Side-chain substitutions in a minibinder directed at a DUF503 protein

The target was a DUF503 domain-containing protein from unclassified Candidatus Omnitrophota, possibly a single domain of it.

Target sequence: MIVGVLHVDLHLPFAQSLKDKRSVLKSLKDQLHNRFHIAVAEDDANVKWQRAALGIAALGGDRVTVERCFQQIVEWLDTNRFIELIRVEQEWR

Starting binder: SDEDADAAVEALLESARELFRAAAEAAARGGENDLGFYTEEEVDEKFEDFKSWLRQGSRYRRRLRRRRRR

The predicted pose of the binder on its target:
């Protein structure tokens, strides 16, 4: 059994307040949970309302399966009009 | 800060608890599944290992401490 972690850095070009940022991230987390079998959490340390980070974890029987899941997540995130991907990194256990 | 990094790690682990619980339940039912032939105990042990690793061994916590880009 393989555990993958995906670290995602985001730009939120239309966020105009901390409240806007929280609303966008809550919606994003809910959508991720609904579409994928994953764990997801926000990085609360980021104080800028147009910047955010997510941590994502997924399980699989092998690395290729989890890599496919992460690729699908990245492709889906690229379709979201309220966010822009800055950086994506993977870690494996 | 250390508090912010620790909080982010714990938030991910809390979300992952549900993910690993579902995997353990699937393993307890037996047979082939998306994770292969793992026992409930093996899944539970993997979660304990993952928690230890995320808290101490992963780059996830270290990334949260890096200075923000200008």
């Amino acid at each position: 059994m393989i555990v993958g972690v995906l670290h995602v850095d985001l730009h939120l070009p239309f966020a105009q307040s901390l409240k806007d940022k929280r609303s966008v991230l809550k919606s994003l987390k809910d959508q991720l949970h609904n579409r994928f079998h994953i764990a997801v959490a926000e990085d609360d340390a980021n104080v800028k309302w147009q910047r955010a980070a997510l941590g994502i974890a997924a399980l699989g029987g092998d690395r290729v399966t989890v890599e496919r899941c992460f690729q699908q997540i990245v492709e889906w995130l690229d379709t979201n009009r309220f966010i822009e991907l800055i950086r994506v990194e993977q870690e494996w256990r | 800060s250390d508090e912010d990094a620790d909080a982010a790690v714990e938030a991910l682990l809390e979300s992952a608890r549900e993910l690993f619980r579902a995997a353990a339940e699937a393993a307890a039912r037996g047979g082939e599944n998306d994770l292969g032939f793992y026992t409930e105990e093996e899944v539970d042990e993997k979660f304990e290992d993952f928690k230890s690793w995320l808290r101490q061994g992963s780059r996830y916590r270290r990334r949260l401490r890096r200075r923000r880009r200008r």

All structures and binding effects described here were computed, and none was measured.

The first design carried A8G/Y38L/R68F. Binder Ala8 and Arg68 had only grazed the target, while Tyr38 lay against target Met1 and hydrogen-bonded to its backbone. Relative to the starting binder, the variant was predicted to bind about the same, and it was not kept. Gly8 made no lasting contact, Leu38 retained the packing without the hydrogen bond, and Phe68 settled on target Asp43, Asp44 and Ala45. Small gains and losses may have cancelled.

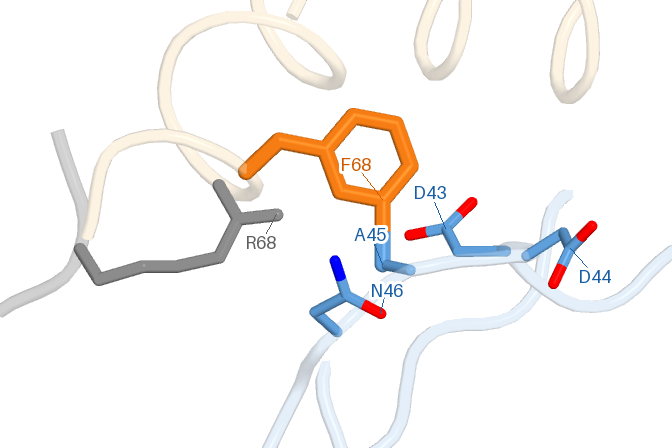
R68F near target residues 43 to 46, with the old binder overlaid on the new pose, the old side chain gray, the new one orange and the target blue. Throughout, dashed lines are the polar contacts of just the one model drawn; the discussion ignores those that don't recur across predictions.

In D49Q/W53Q/L64N, the binder gave up a salt bridge from Asp49 to target Arg93, the packing of Trp53 on target Val5 and Glu91 to Arg93, and that of Leu64 on target Asp43. The predicted effect was to weaken binding. The binder shifted, and of the new residues only Gln53 kept a contact, with Arg93. Glutamine probably replaced neither the charge nor the broad ring.

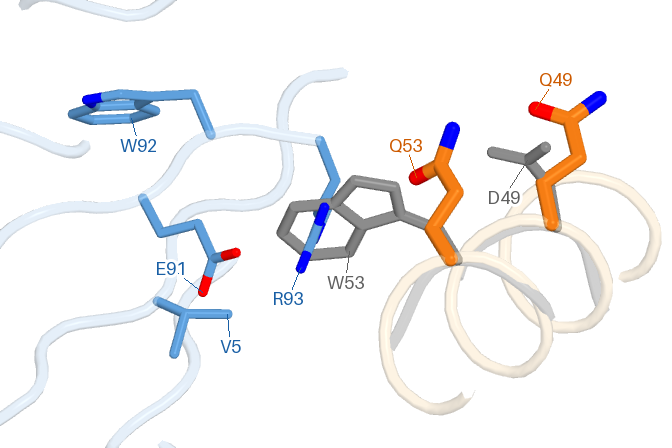
W53Q and D49Q beside target Val5, Glu91, Trp92 and Arg93.

A16E/A23G/L64M altered binder Ala16 and Ala23, which brushed target Ala39 and Leu59 respectively, along with Leu64. Modelled engagement of the target waned sharply, and no reliable complex emerged. Glu16 may have forced a charge into a tight, nonpolar space, and glycine tends to destabilize helices.

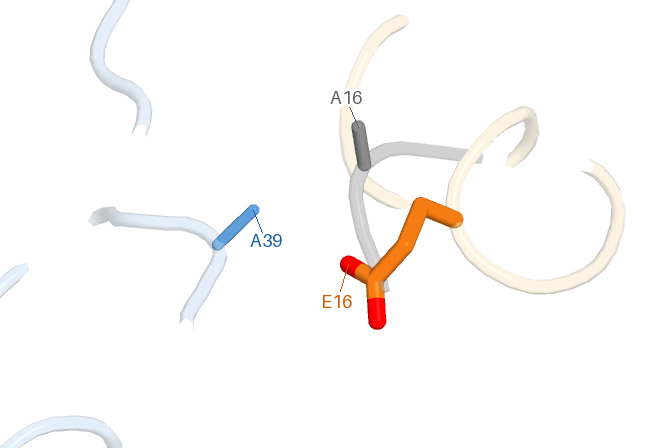
A16E overlaid on the earlier pose, beside target Ala39.

L19E/L35V/R68E changed peripheral Arg68 and two binder leucines: Leu19, on target Ile38, Ala58 and Leu59, and Leu35, on target Met1, Leu59 and Gly60. This variant was expected to bind much worse. In an altered pose, Glu19 hydrogen-bonded to target His33, Val35 only skimmed target Gly61, and Glu68 touched nothing steadily. The new hydrogen bond apparently could not repay the lost hydrophobic cover around Leu59.

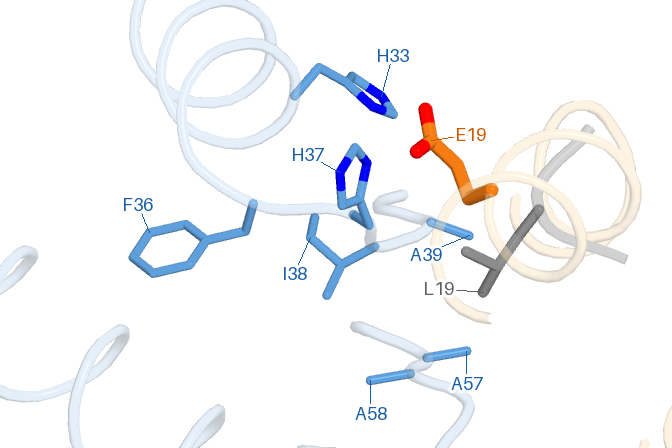
L19E among target His33, Phe36, His37, Ile38, Ala39 and Ala58.

L35M/R63A/L64I revisited binder Leu35 and Leu64 and removed Arg63, which lay on target His7 and formed salt bridges with Asp9 and Glu89. Against the current lead, still the starting binder, predicted binding was similar, and the lead stood. Met35 and Ile64 preserved the earlier packing, while Ala63 hardly reached His7. The salt bridges seemed dispensable, perhaps because Arg63 had also sat near the like charge of target Arg87.

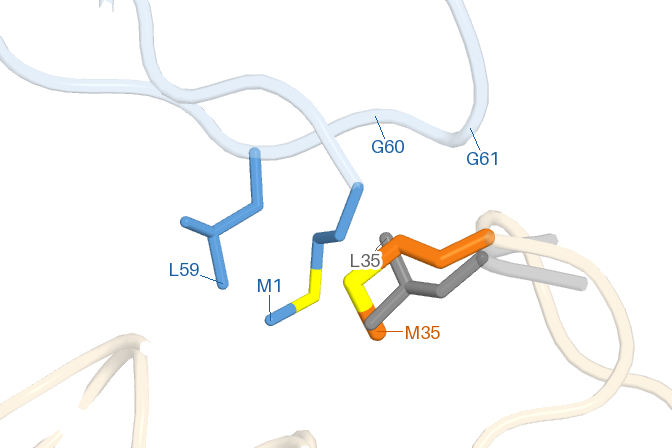
L35M against target Met1, Leu59, Gly60 and Gly61.

A8F/A27V enlarged two alanines in the binder's first helix. Ala8 lightly touched target Glu42 and Asp43, and Ala27 had no stable partner. The computed effect was to strengthen binding, and this design became the current lead. Phe8 spread across target His7, Ala41, Glu42, Asp43 and Gly55, while Val27 stayed clear of the target. The ring plausibly filled space left open above the small Ala41 and Gly55, although the two substitutions were not tested separately.

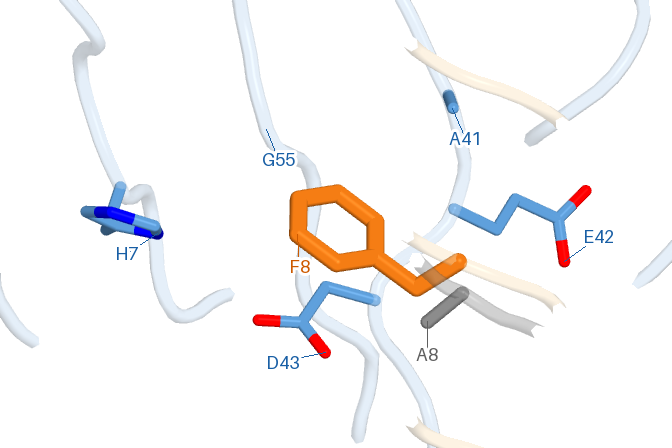
A8F over target His7, Ala41, Glu42, Asp43 and Gly55.

D4R/F20Y/F50L followed. Binder Asp4 was marginally in contact with target Ala45, Phe20 rested on target Val3 and Leu59, and Phe50 on Val3 and Val5. Predicted engagement fell steeply, leaving no dependable pose. An added hydroxyl and a smaller side chain may both have disturbed the hydrophobic packing around Val3.

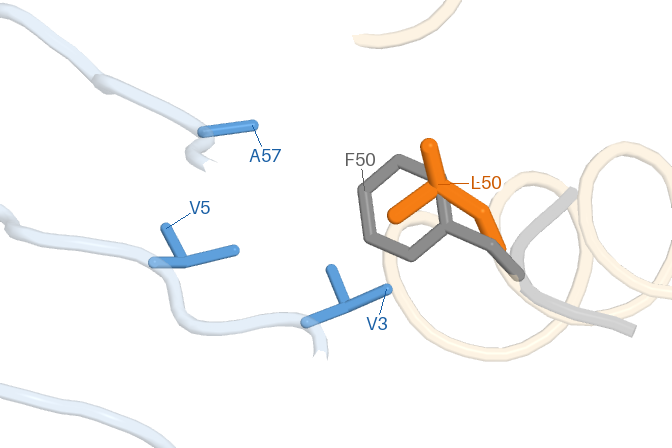
F50L near target Val3, Val5 and Ala57.

D4L/A23K/R61Y replaced the lightly engaged binder Asp4 and Ala23, together with Arg61, which had formed a salt bridge to target Glu91 in the lead. The variant was predicted to bind better and became the current lead. Leu4 packed on target Ala45 and Tyr61 on target His7, while Lys23 lay along target Leu59 and hydrogen-bonded to its backbone. Lysine suits such a site because its nonpolar stem can pack while its amine reaches a carbonyl. Any of the three substitutions could have contributed.

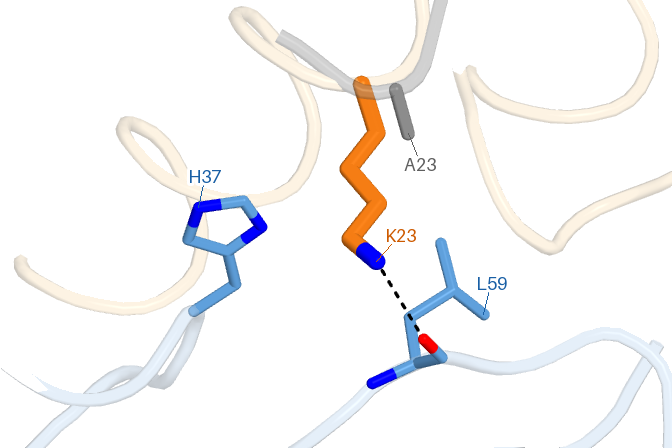
A23K beside target His37 and Leu59.

K23F/Y60S exchanged that lysine and binder Tyr60, which packed on target His7 and made a backbone hydrogen bond to Glu91. Relative to the current lead, the variant was predicted to bind far worse. Phe23 still touched target Leu59 but could not donate the hydrogen bond, and Ser60 lost steady contact. The tyrosine ring may have held its own backbone in position.

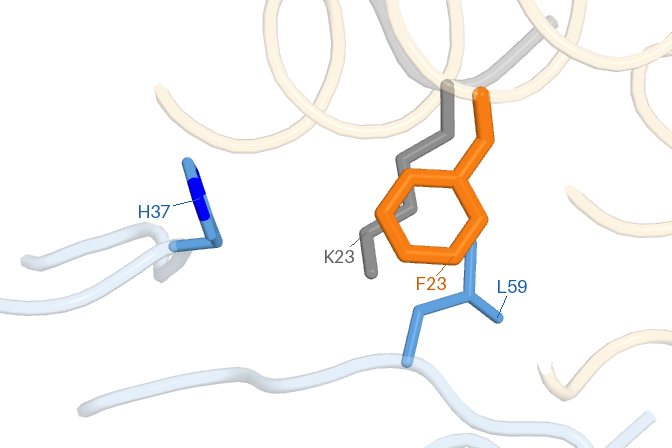
K23F beside target His37 and Leu59.

L35N/D49E/F50H involved binder Leu35, on target Met1, Leu59 and Gly60, Asp49, paired with target Arg93, and Phe50, on target Val3 and Val5. In the model these substitutions weakened binding greatly, and no trustworthy pose was found. Since Glu49 conserved the charge, the two polar groups placed on hydrophobic surface were the likelier cause.

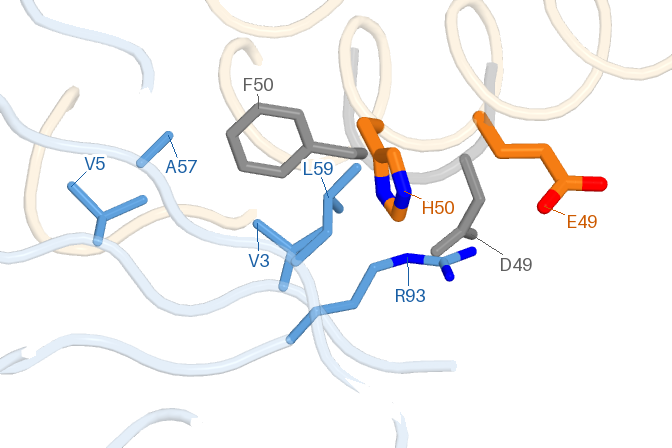
F50H and D49E near target Val3, Val5, Ala57, Leu59 and Arg93.

L12K/L19R changed binder Leu12, which covered target Ala39, Val40, Ala41 and Gly55, and Leu19, now on target Ile38 and Ala39. Computed engagement dropped drastically, and the binder could not be placed with confidence. These nonpolar strands presumably offered nothing to compensate a buried positive charge.

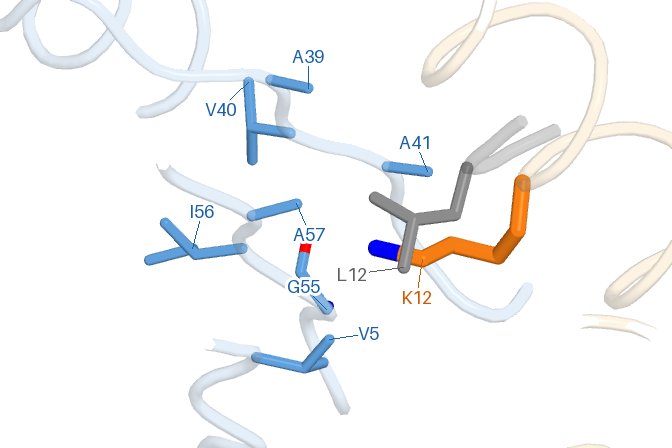
L12K overlaid on the earlier pose, near target Val5, residues 39 to 41 and residues 55 to 57.

K23R/L35F/Y60D again altered binder Lys23 and Leu35, both on target Leu59, and Tyr60, on target His7. The variant was expected to bind much less well. The pose moved, Arg23 packed without the hydrogen bond, Phe35 left target Met1 and Leu59 for Gly60 and Gly61, and Asp60 disengaged. As with Ser60, a small polar residue seemed a poor substitute for tyrosine, though the accompanying changes confounded both tests.

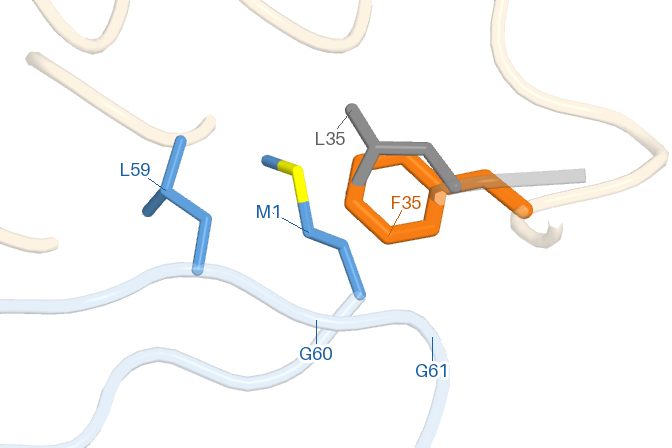
L35F near target Met1, Leu59, Gly60 and Gly61.

F8M/A16M replaced binder Phe8, by then spanning target residues 41 to 43 and 53 to 55, and Ala16, which just reached target Ala39. Compared with the current lead, predicted binding was far poorer. Met8 kept only target Asp43. Met16 packed on target Ala39, Ala57 and Leu59, but binder Lys23 and Lys46 lost hydrogen bonds to the target backbone. Like Glu16, it may have been too large for the helix to seat properly.

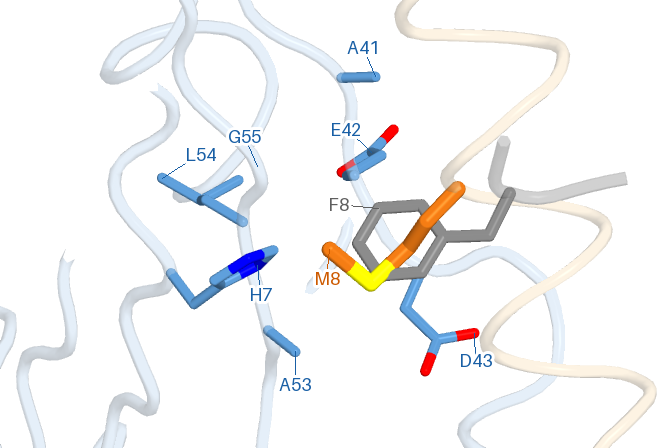
F8M near target His7, residues 41 to 43 and residues 53 to 55.

F8H/L19F/F20L varied the same Phe8, binder Leu19 on target Ile38 and Ala39, and binder Phe20 on target Val3 and Leu59. The predicted result was a severe weakening, with no credible complex. Histidine is smaller and more polar than phenylalanine, and the swap at 19 and 20 suggested that shape mattered as well as hydrophobicity.

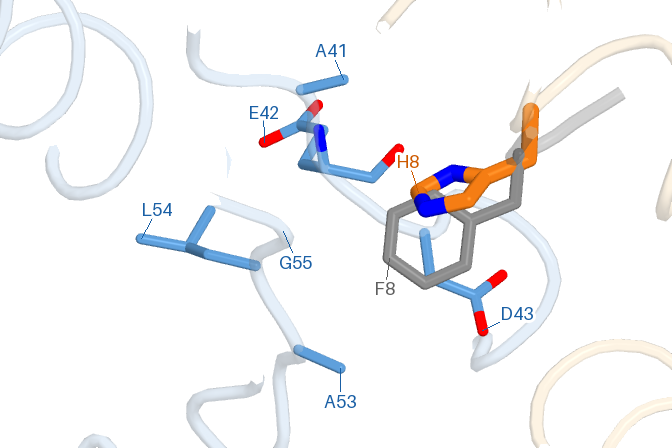
F8H near target Ala41, Glu42, Asp43, Ala53, Leu54 and Gly55.

L12Y/D34K/L35V altered binder Leu12, centred on target residues 39 to 41, Asp34, whose backbone hydrogen-bonded to that of target Gly61, and the adjacent Leu35. Modelled engagement declined steeply. Tyr12 reached target Val5, Ile56 and Ala57 and hydrogen-bonded to the Ile56 backbone, but left Ala39 and Val40. Lys34 lost contact, and Val35 held only target Gly60. The new tyrosine contacts apparently did not offset the loosened loop, or themselves displaced the helix.

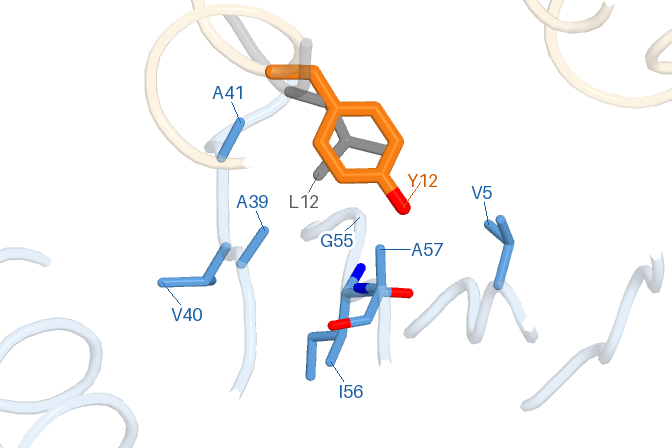
L12Y among target Val5, residues 39 to 41 and residues 55 to 57.

F20Y/R63L changed binder Phe20, on target Val3 and Leu59, and Arg63, salt-bridged to target Glu89. The variant was predicted to bind far worse. Tyr20 traded Val3 for target Met1, Leu63 had no lasting partner, and binder Val43 and Lys46 lost interactions with Met1. Because an earlier design had tolerated losing Arg63, the hydroxyl was the stronger suspect.

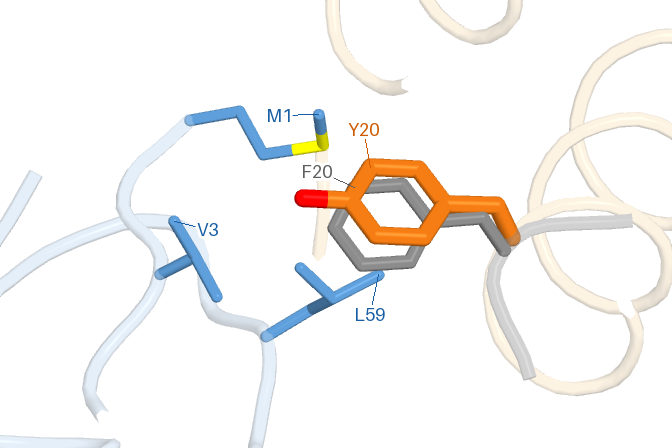
F20Y beside target Met1, Val3 and Leu59.

L4D/F8A restored the starting residues in place of binder Leu4, on target Ala45, and Phe8, on the patch around target Ala41 and Gly55. Relative to the current lead, it was predicted to bind worse. Asp4 still packed on Ala45, whereas Ala8 only brushed its neighbours, supporting the inference that the ring had contributed to the earlier gain.

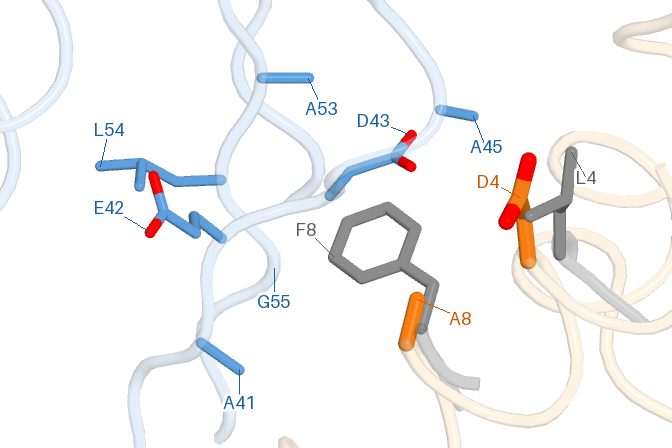
F8A and L4D near target residues 41 to 43, Ala45 and residues 53 to 55.

L4F/A11F/L19R replaced binder Leu4, on target Ala45, Ala11, in slight contact with target Ala41, and Leu19, on target Ile38 and Ala39. The computed effect was to weaken binding drastically, and no reliable pose remained. A charge at position 19 had again accompanied a large loss, although the added rings might also have crowded the interface.

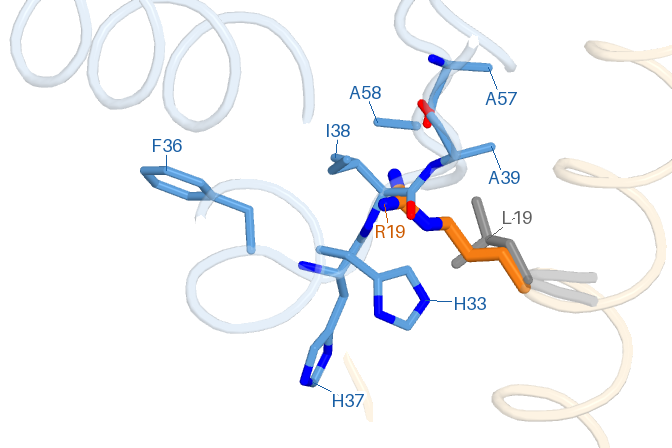
L19R overlaid on the earlier pose, near target His33, residues 36 to 39, Ala57 and Ala58.

The best design overall carried D4L/A8F/A23K/A27V/R61Y. It had a confidently modelled interface and was predicted to bind far better than the starting binder.

Final binder: SDELADAFVEALLESARELFRAKAEAVARGGENDLGFYTEEEVDEKFEDFKSWLRQGSRYYRRLRRRRRR

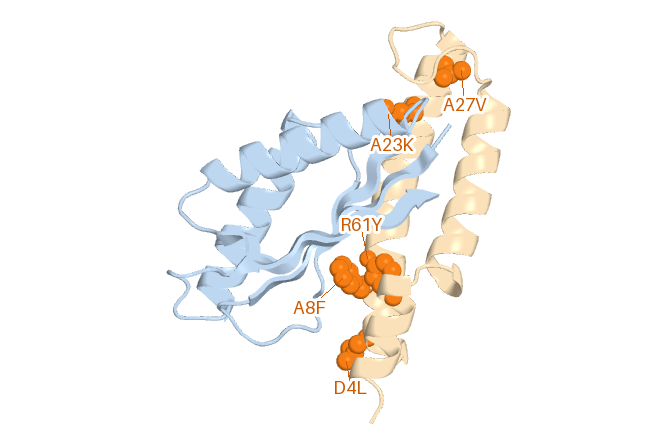
The whole final complex, with the target pale blue, the binder pale orange and the side chains that differ from the start as orange spheres.

The predictions favored a binder that covered the target's nonpolar strands with closely fitted side chains. On the first helix, this meant phenylalanine at 8 over target Ala41 and Gly55, leucines at 12 and 19 around target Ala39, a small residue at 16, and phenylalanine at 20 on target Val3 and Leu59. Leucine or methionine suited binder position 35, beside target Met1, and the aromatic Phe50, Trp53 and Tyr60 covered target Val3, Val5 and His7. Polar groups were favored at the margins, where binder Lys23 reached the target Leu59 backbone and Asp49 paired with target Arg93.

The predictions disfavored charges at binder positions 12, 16 and 19, a hydroxyl at 20, valine or phenylalanine at 35, and smaller or more polar replacements for the interface rings. Since every design combined substitutions, these preferences remained inferences, firmest where they recurred.